The surface that this nanobody covered on its target, a phosphoribulokinase/uridine kinase domain-containing protein, was built from helices and neighboring loops. It mixed charged side chains with tryptophans and smaller nonpolar groups. All structures and binding outcomes described here were predicted by computer, and none was measured.

The target sequence: MSQVHRSVSTWQQPTPPAGSSARTALLAQVADRVLALGGHRLRIAVDGFTASGKTSFGHELAERIAAAGRPVLRASLDDFKKPWKDRHRYDRESGAGYYRNAFDYRAVTELLLEPAGPRGSGECVLCGIDPLTQIDHSAVITAAAPDAVLVVDGVFAFRPEINEHWDLRIWLEVDAELSVRRGAERDQDWAGSAAESIHRDRYLVAERVYLAEVDPRGLAEIVIDNSVFDQPRLLA

The starting nanobody: QVQLVESGGGLVQPGRSLRLSCAASGYNLGKMITAWYRQAPGKQRELVASISVVGRTDYADSVKGRFTISRDNGKNTVYLQMNSLKPEDTAVYYCNVEELPYWGQGTQVTVSS

The two are predicted to dock like this:
Amino acid sequence: MSQVHRSVSTWQQPTPPAGSSARTALLAQVADRVLALGGHRLRIAVDGFTASGKTSFGHELAERIAAAGRPVLRASLDDFKKPWKDRHRYDRESGAGYYRNAFDYRAVTELLLEPAGPRGSGECVLCGIDPLTQIDHSAVITAAAPDAVLVVDGVFAFRPEINEHWDLRIWLEVDAELSVRRGAERDQDWAGSAAESIHRDRYLVAERVYLAEVDPRGLAEIVIDNSVFDQPRLLA
Amino acid sequence: QVQLVESGGGLVQPGRSLRLSCAASGYNLGKMITAWYRQAPGKQRELVASISVVGRTDYADSVKGRFTISRDNGKNTVYLQMNSLKPEDTAVYYCNVEELPYWGQGTQVTVSS
């Protein structure tokens, strides 16, 4: 039985409960498109606004691909941010600063994407720096079988620094106001009354810079309206 | 709105102790990485100590063994116990939390004969 090899990161959302028949059918359709790309190693990106459901969708997709008999590696770009101890050296607090400076794309490339690629070693790191503990896990190696599929969720996944590595790009579409509301609700636990302003004034601003510079929706092979969890719609 | 309020600084003689407090409103310090930084005149702000969500602590080499960071979740407060203070510890001390772009006004610590 193939399994999903998960990151050691403690920053992991659980796999969501089984969704509607409509959601299940859409996930099967997307998994079929991934598998149709071939039996070699594949690298799949799930991008979208903060709180668009990227992590849940990534987990659900990984489980379906594994059920089809392909080994899966599961990672998040959130586990490849620069160390928190260094944040004072860069503007990471503004929206534009978050977009430009928060992530370590050299680490993503060298530790995850190149090793998981068709010519890669197969020796993949699934978590660089754990965002919650700040423990460096770059020495923890997960082997990618020759037919392994890597599923990565994260914001800004189609940035030029890493965009060339993806075999399939999935964009989860929700509008900006829904993103802010969902994000604020999700983040009440740690951000309290600041949750909405962080989402509106930092994360959404970062996303707008991303949209303007990259046009990620235009780069995606698959676009999914994920505004209603149990009624996702394939838009492209 | 979110506030971080540092307190507990002062003027002390070398070898003495101070306890700094970082009280937060508008968010939960127990769910975030919190750290103490300091900035001496003419120098860059430097990390002093941090405490993770799971209680893992890290310290700058210059303060290790003398300073202790701790958290009281019931009071939503993070502390820095500073023992065996040296003149080199003179700085404005700030607390800060992961992912929030807020710096408080800081609290001055002066270690002088």
């Amino acid at each position: 039985m193939s399994q999903v090899h998960r990151s050691v990161s403690t920053w992991q959302q659980p796999t969501p409960p089984a969704g509607s028949s409509a959601r299940t059918a859409l996930l099967a359709q997307v998994a079929d498109r991934v598998l149709a790309l071939g039996g070699h190693r594949l690298r799949i990106a799930v991008d979208g606004f903060t709180a668009s459901g990227k992590t849940s969708f990534g987990h659900e997709l990984a489980e379906r691909i594994a059920a089809a008999g392909r080994p899966v590696l599961r990672a998040s770009l959130d586990d490849f941010k620069k160390p928190w101890k260094d944040r004072h050296r860069y503007d990471r607090e503004s929206g534009a600063g978050y977009y430009r400076n928060a992530f370590d794309y050299r680490a993503v490339t060298e530790l995850l994407l190149e090793p998981a690629g068709p010519r890669g070693s197969g020796e993949c790191v699934l978590c660089g720096i754990d965002p919650l503990t700040q423990i460096d896990h770059s020495a923890v190696i997960t082997a990618a079988a020759p037919d392994a599929v890597l599923v990565v969720d994260g914001v800004f996944a189609f940035r030029p620094e890493i965009n060339e590595h993806w075999d399939l790009r999935i964009w989860l579409e929700v509008d900006a106001e829904l993103s802010v509301r969902r994000g604020a609700e999700r983040d009440q636990d740690w951000a309290g009354s600041a949750a909405e302003s962080i989402h509106r004034d930092r994360y959404l601003v970062a996303e707008r810079v991303y949209l303007a510079e990259v046009d990620p929706r235009g780069l995606a092979e698959i676009v999914i309206d994920n505004s209603v969890f149990d009624q996702p719609r394939l838009l492209a | 709105q979110v506030q971080l309020v540092e307190s507990g600084g002062g003027l002390v003689q070398p070898g003495r102790s101070l306890r700094l407090s970082c009280a937060a409103s508008g968010y939960n310090l127990g769910k975030m990485i919190t750290a103490w930084y300091r900035q001496a005149p003419g120098k860059q702000r430097e990390l002093v100590a941090s405490i993770s969500v799971v209680g893992r602590t890290d310290y700058a080499d210059s303060v290790k063994g003398r300073f202790t960071i701790s958290r009281d979740n019931g009071k939503n407060t993070v502390y820095l116990q500073m023992n065996s203070l040296k003149p080199e510890d003179t700085a404005v001390y700030y607390c800060n939390v992961e992912e929030l772009p807020y710096w408080g006004q800081g609290t001055q610590v002066t270690v002088s004969s």

Residues were numbered sequentially along each chain, without an antibody numbering scheme. At the start, the binder's first and third binding loops, CDR1 and CDR3, both reached the target's Trp84 and Trp190, while CDR2 lay against its Thr133 and Ile135. Each mutant was made from the running best, initially this starting design.

The first mutant changed serine 52 to leucine in CDR2, where the serine had rested against the target's Thr133. Predicted affinity turned out lower. No reliable bound arrangement emerged, so there were no new contacts to read, but a branched leucine may have been too bulky so close to the target loop.

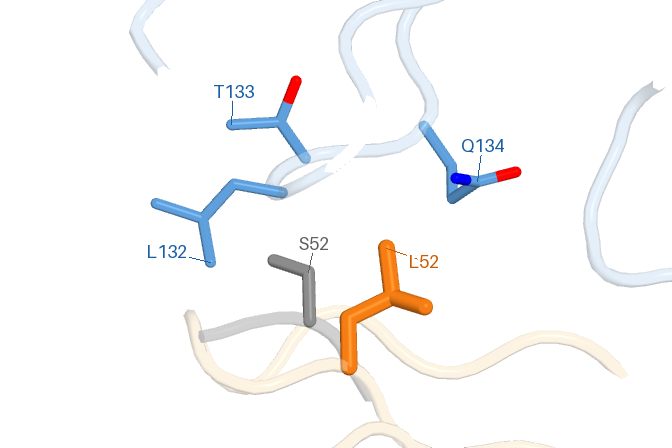
Serine 52 to leucine beside the target's Leu132, Thr133 and Gln134, with the old side chain in gray, the new one in orange and target residues in blue. Each close-up shows one of several predicted models, with close polar atoms joined by dashes; some don't hold up in repeat predictions, and the text doesn't count them.

The next mutant combined lysine 31 to tyrosine with glutamate 99 to aspartate. Both original residues had touched the target's Trp190, and each had made a salt bridge, the lysine to Asp189 and the glutamate to Arg202. The modelled result was a loss of binding, and the binder could not be placed with confidence. Removing one charge and shortening the reach of another might have disturbed both bridges, though neither substitution could be blamed alone.

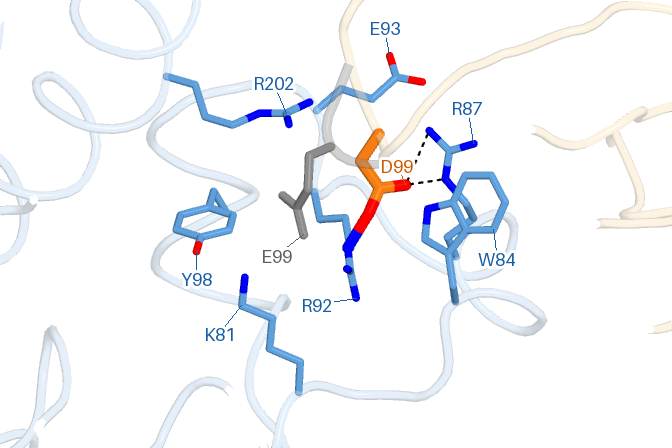
Glutamate 99 to aspartate, among target residues including Trp84, Arg87, Arg92 and Arg202.

Tyrosine 27 to glutamate came together with arginine 56 to isoleucine. The tyrosine had lain against the target's Ala191, and the arginine against its Ile135. This pair seemed to hurt predicted binding and left the docking uncertain. A charge beside a nonpolar alanine was one plausible cost, and the loss of arginine's long reach another.

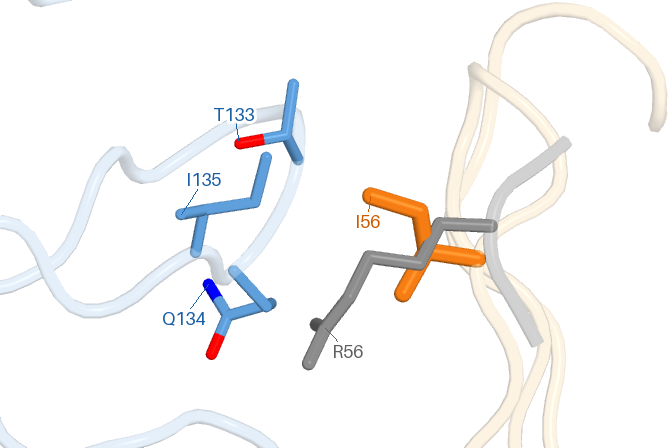
Arginine 56 to isoleucine beside the target's Thr133, Gln134 and Ile135.

Another mutant paired lysine 31 to alanine with glutamate 98 to aspartate. The lysine had contacted the target's Asp189 and Trp190, and the glutamate its Trp84. The substitutions left computed binding about as it was, and were not kept. The salt bridge to Asp189 disappeared, but each shorter residue still met its tryptophan, which perhaps sufficed in this combination.

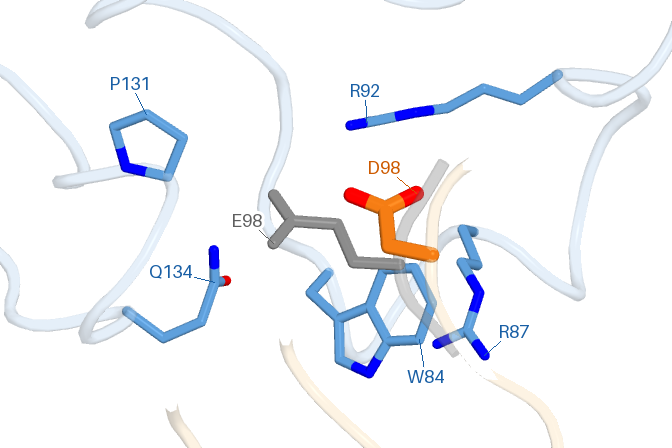
Glutamate 98 to aspartate, with target residues including Trp84, Arg87 and Arg92.

Tyrosine 27 to aspartate, on its own, replaced the ring that had touched the target's Ala191. This form was predicted to grip the target less tightly, and it found no dependable position. A short carboxylate prefers water or a positive partner, so it probably made a poor neighbor for alanine's methyl group.

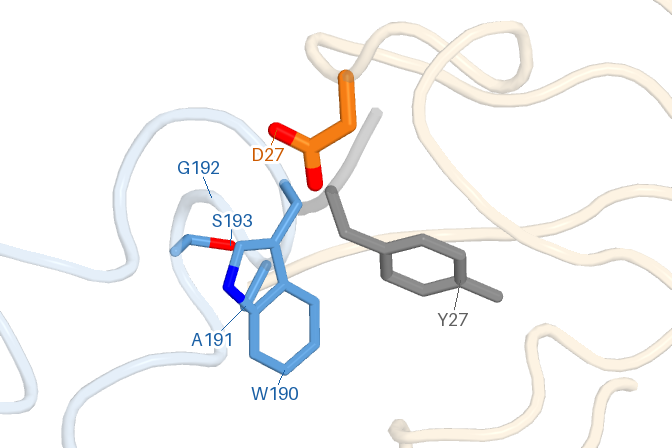
Tyrosine 27 to aspartate near the target's Trp190, Ala191, Gly192 and Ser193.

Lysine 31 to alanine was then tried alone, trimming the side chain that had bridged to the target's Asp189 and leaned on Trp190. Modelled affinity came out lower, with no trustworthy structure of the complex. The lost bridge was a possible cause, but the same substitution had been tolerated alongside aspartate 98. That partner may have compensated in some way the contacts did not reveal.

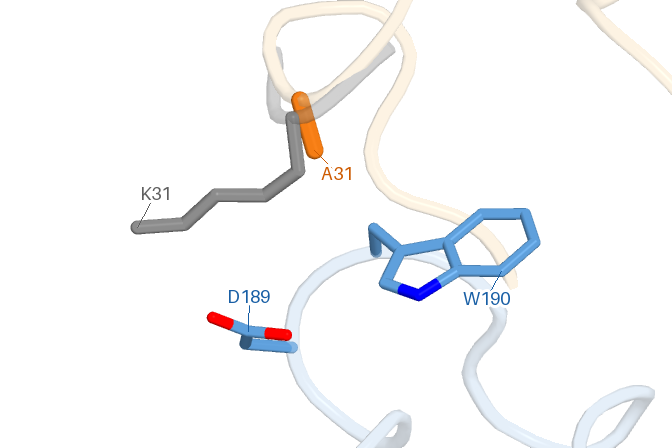
Lysine 31 to alanine beside the target's Asp189 and Trp190.

In CDR3, glutamate 99 to isoleucine replaced a residue that had touched the target's Trp190 and held Arg202 through both a salt bridge and a backbone hydrogen bond. The result was a large improvement in predicted binding, and this mutant became the running best. Isoleucine kept the backbone bond and nestled against the target's Trp190, Ala191 and Ile198. Elsewhere, the binder's Tyr37, Leu47 and Val53 gained contacts, while its Val2 lost one. Despite the nearby arginine, the site apparently preferred a nonpolar group, perhaps because stripping water from glutamate cost more than the salt bridge repaid.

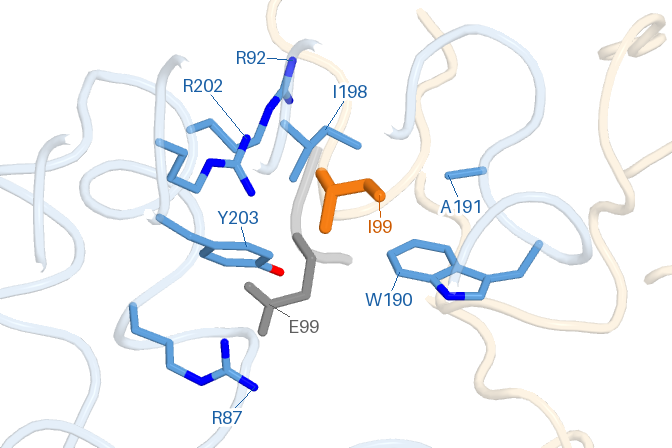
Glutamate 99 to isoleucine, among target residues including Trp190, Ala191, Ile198 and Arg202.

Next came leucine 100 to phenylalanine, at a position whose backbone now made a hydrogen bond to the target's Arg92. It appeared to help modelled binding and was carried forward. The bond survived, and the ring reached the target's Ala194. Contacts with the target's Trp190 also shifted, passing from the binder's Lys31 and Ile99 to its Tyr27 and Val97. The larger side chain may have improved the fit of the whole loop.

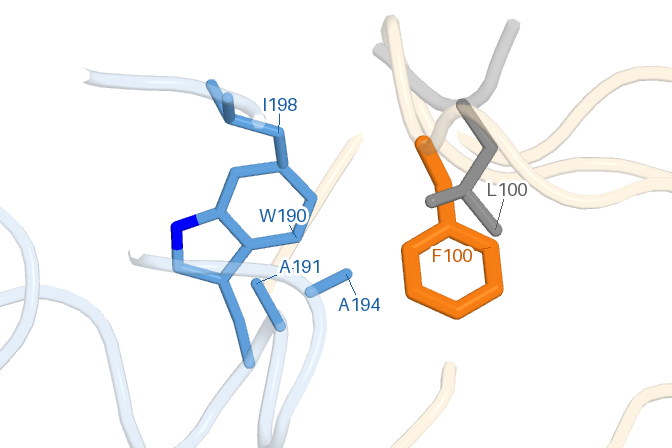
Leucine 100 to phenylalanine near the target's Trp190, Ala191, Ala194 and Ile198.

Asparagine 96 to glutamine lengthened a binder side chain that had rested on the target's Arg92. Its effect was to weaken predicted binding greatly. Glutamine still touched Arg92, but the binder's Tyr27 and Val97 lost the target's Trp190, and its Ser52 lost Gln134. Other contacts formed, including a salt bridge from the binder's Glu98 to the target's Arg87. The extra methylene group probably nudged CDR3 into a poorer arrangement.

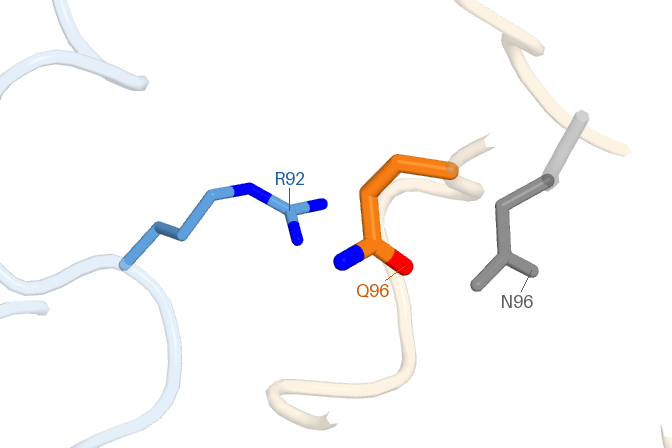
Asparagine 96 to glutamine beside the target's Arg92.

Glycine 30 to asparagine was combined with isoleucine 99 to glutamate. The glycine had had no lasting partner, whereas the isoleucine by now sat among the target's Asp91, Arg92, Ile198, Arg202 and Tyr203. This form was computed to hold the target far less tightly, and its placement was unreliable. Returning a charge to that enclosed site was the likelier cause, although losing glycine's flexibility could have contributed.

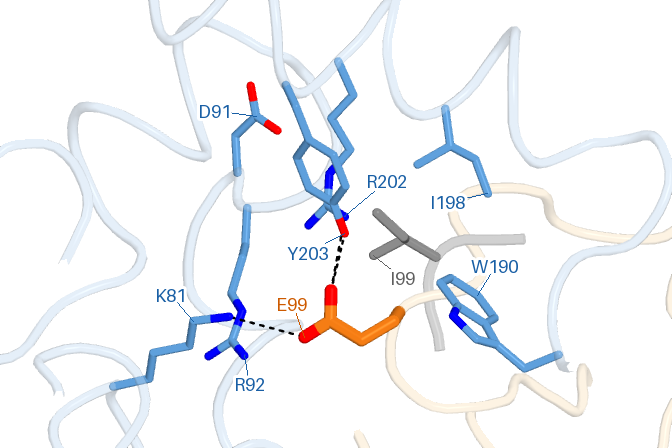
Isoleucine 99 to glutamate, with target residues including Asp91, Arg92, Ile198, Arg202 and Tyr203.

Asparagine 96 to isoleucine put a branched hydrocarbon in place of the small amide beside the target's Arg92. Predicted affinity turned out far lower. Isoleucine touched both Arg92 and Trp84 of the target, yet the binder's Glu98 lost its backbone bond to Arg92 and paired with Arg87. The binder's Val97 again left Trp190, and its Asp58 lost a salt bridge to the target's Lys85. Since polar and nonpolar replacements had both fared badly, size and shape seemed to matter most here.

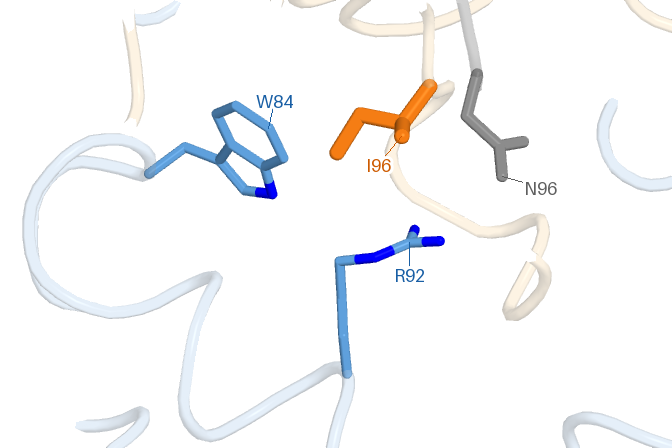
Asparagine 96 to isoleucine beside the target's Trp84 and Arg92.

The following mutant joined methionine 32 to arginine with arginine 56 to lysine. The methionine had touched the target's Leu132 and Trp190, while the original arginine had lain along Gln134 and Ile135, bonding to the Gln134 backbone. The outcome was an improvement in computed binding, and both substitutions entered the running best. The new residues kept the same neighbors, though the lysine showed no hydrogen bond at this stage. Arginine can lie against a tryptophan ring much as methionine does, but the contacts neither explained the gain nor showed which substitution supplied it.

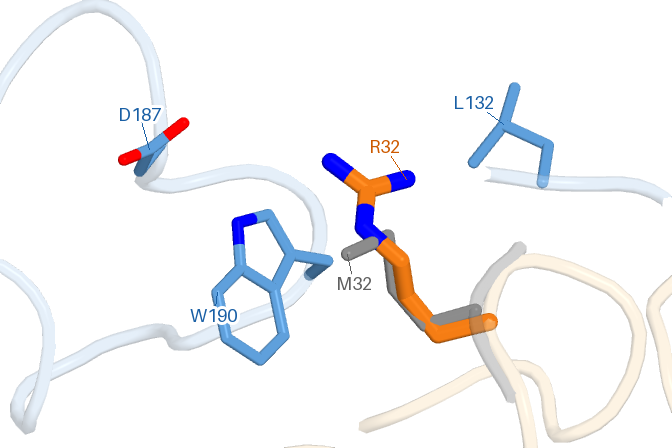
Methionine 32 to arginine near the target's Leu132, Asp187 and Trp190.

Lysine 31 to alanine returned, now with phenylalanine 100 to leucine. The lysine had only grazed the target's Leu132 and Asp189, and the phenylalanine had touched Ala194 while bonding through its backbone to Arg92. Together they seemed to matter little for predicted binding, and the running best stood. Alanine made only glancing contacts, while leucine kept the backbone bond and met the target's Ala191. New hydrogen bonds from the binder's Tyr37 and Asn96 to Arg92 may have offset the loss of the ring.

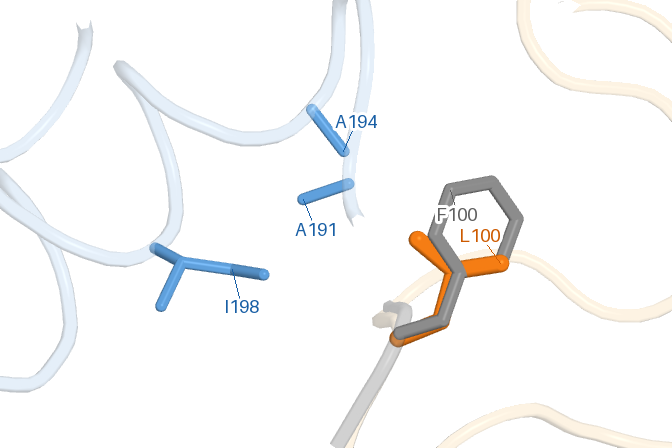
Phenylalanine 100 to leucine near the target's Ala191, Ala194 and Ile198.

Asparagine 28 to lysine altered a CDR1 residue that had made no consistent contact with the target. It left modelled binding essentially as it was and was not retained. The lysine merely brushed the target's Asp189, probably too loosely for the opposite charges to add much.

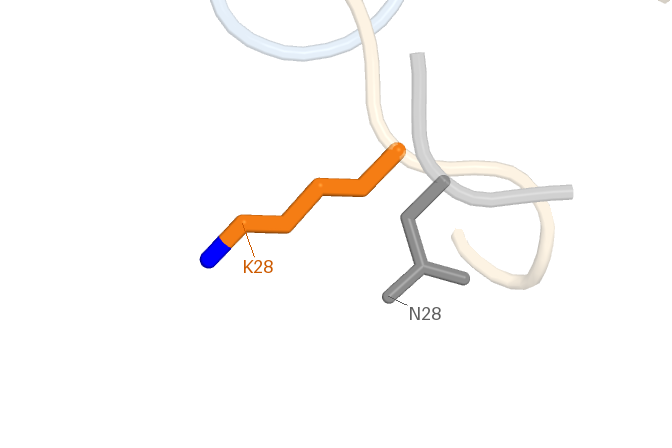
Asparagine 28 to lysine, with no target residue near enough to be drawn.

Tyrosine 27 to methionine exchanged a ring, by then lying against the target's Trp190, for a flexible nonpolar chain. This form was predicted to grip the target more tightly and became the running best. Methionine settled on the target's Ala191, and the binder's Asn28 gained a hydrogen bond between its own backbone and that of Trp190. The binder's Lys31 and Glu98 also gained contacts with the target's Trp190 and Trp84, respectively. A slimmer side chain may have let CDR1 draw closer without the charge that aspartate and glutamate had brought.

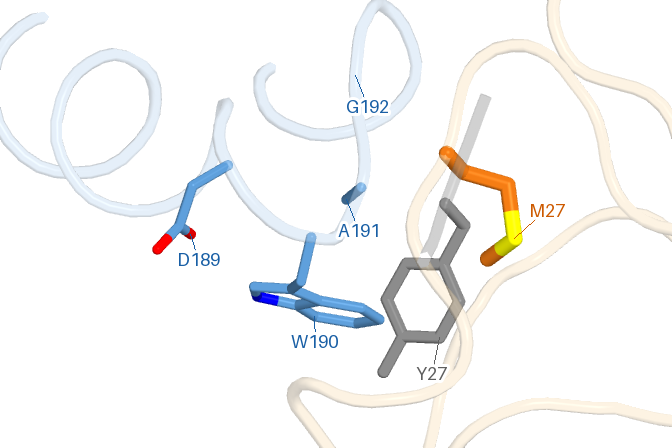
Tyrosine 27 to methionine beside the target's Asp189, Trp190, Ala191 and Gly192.

Methionine 27 to leucine was then paired with isoleucine 99 to glutamate. The methionine had touched the target's Ala191, and the isoleucine had been surrounded by its Trp84, Asp91, Arg92, Ile198, Arg202 and Tyr203. Computed affinity came out lower. Leucine kept the Ala191 contact, while glutamate formed salt bridges with the target's Arg87 and Arg92 but gave up most of isoleucine's packing. The binder's Glu98 also lost its backbone bond to Arg92. The new charge pairs apparently did not repay these losses, though a cost from the leucine could not be excluded.

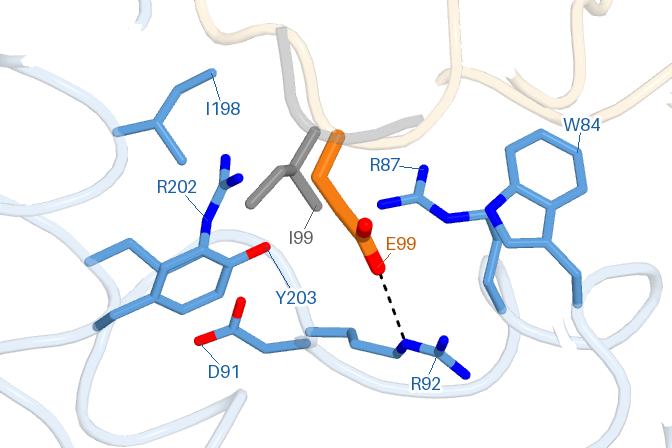
Isoleucine 99 to glutamate, among target residues including Trp84, Arg87, Arg92 and Arg202.

Glutamate 98 to glutamine removed the charge from a binder residue that had leaned on the target's Trp84 and bonded through its backbone to Arg92. The predicted result was a loss of binding. Glutamine kept that bond but no longer rested on Trp84, and the binder's Asn28 lost its backbone link to Trp190. The negative charge may have helped position CDR3 near the target's arginines, consistent with the earlier tolerance of aspartate in a double mutant.

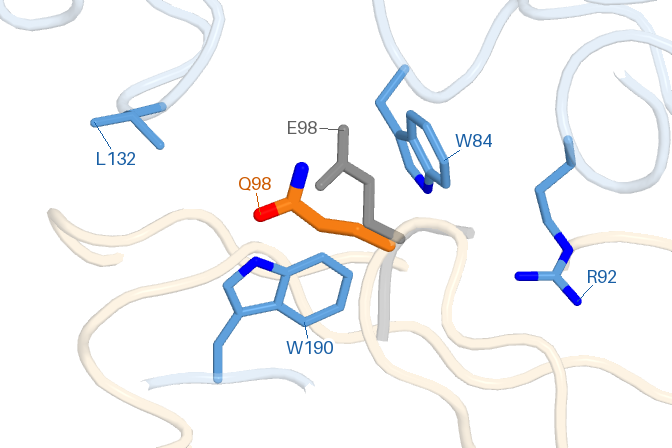
Glutamate 98 to glutamine near the target's Trp84, Arg92, Leu132 and Trp190.

The best design overall carried tyrosine 27 to methionine, methionine 32 to arginine, arginine 56 to lysine, glutamate 99 to isoleucine and leucine 100 to phenylalanine. It was predicted to bind far better than the starting nanobody, with a confidently modelled interface.

Its sequence: QVQLVESGGGLVQPGRSLRLSCAASGMNLGKRITAWYRQAPGKQRELVASISVVGKTDYADSVKGRFTISRDNGKNTVYLQMNSLKPEDTAVYYCNVEIFPYWGQGTQVTVSS

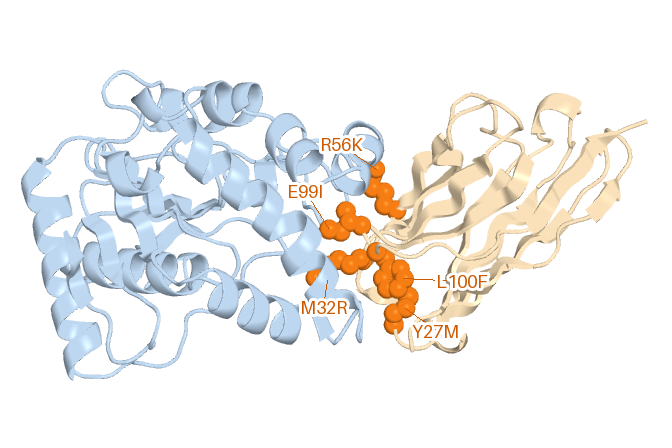
The whole final complex, with the target in pale blue, the binder in pale orange and the side chains that differ from the start as orange spheres.

Above all, the predictions favored a closely fitted CDR3. That meant nonpolar isoleucine at binder position 99, among the target's Trp84, Ile198, Tyr203 and nearby arginines, and phenylalanine at 100, against its Trp190, Ala191 and Ala194. It also meant a compact asparagine at 96 and an acidic residue at 98, with the backbones of 98 and 100 bonded to the target's Arg92.

In CDR1, the predictions favored uncharged, flexible methionine at 27. Arginine at 32, which in the final model touched the target's Trp190 and formed a salt bridge with Asp187, was favored jointly with lysine at 56 in CDR2, where a small serine at 52 also suited the target's Thr133 loop. The choices to avoid were acidic residues at 27 or 99, bulkier ones at 52 or 96, and loss of the charge at 98, while the cost of removing lysine 31 depended on the accompanying substitutions. On this surface, close packing and backbone hydrogen bonds were better guides to predicted binding than added salt bridges.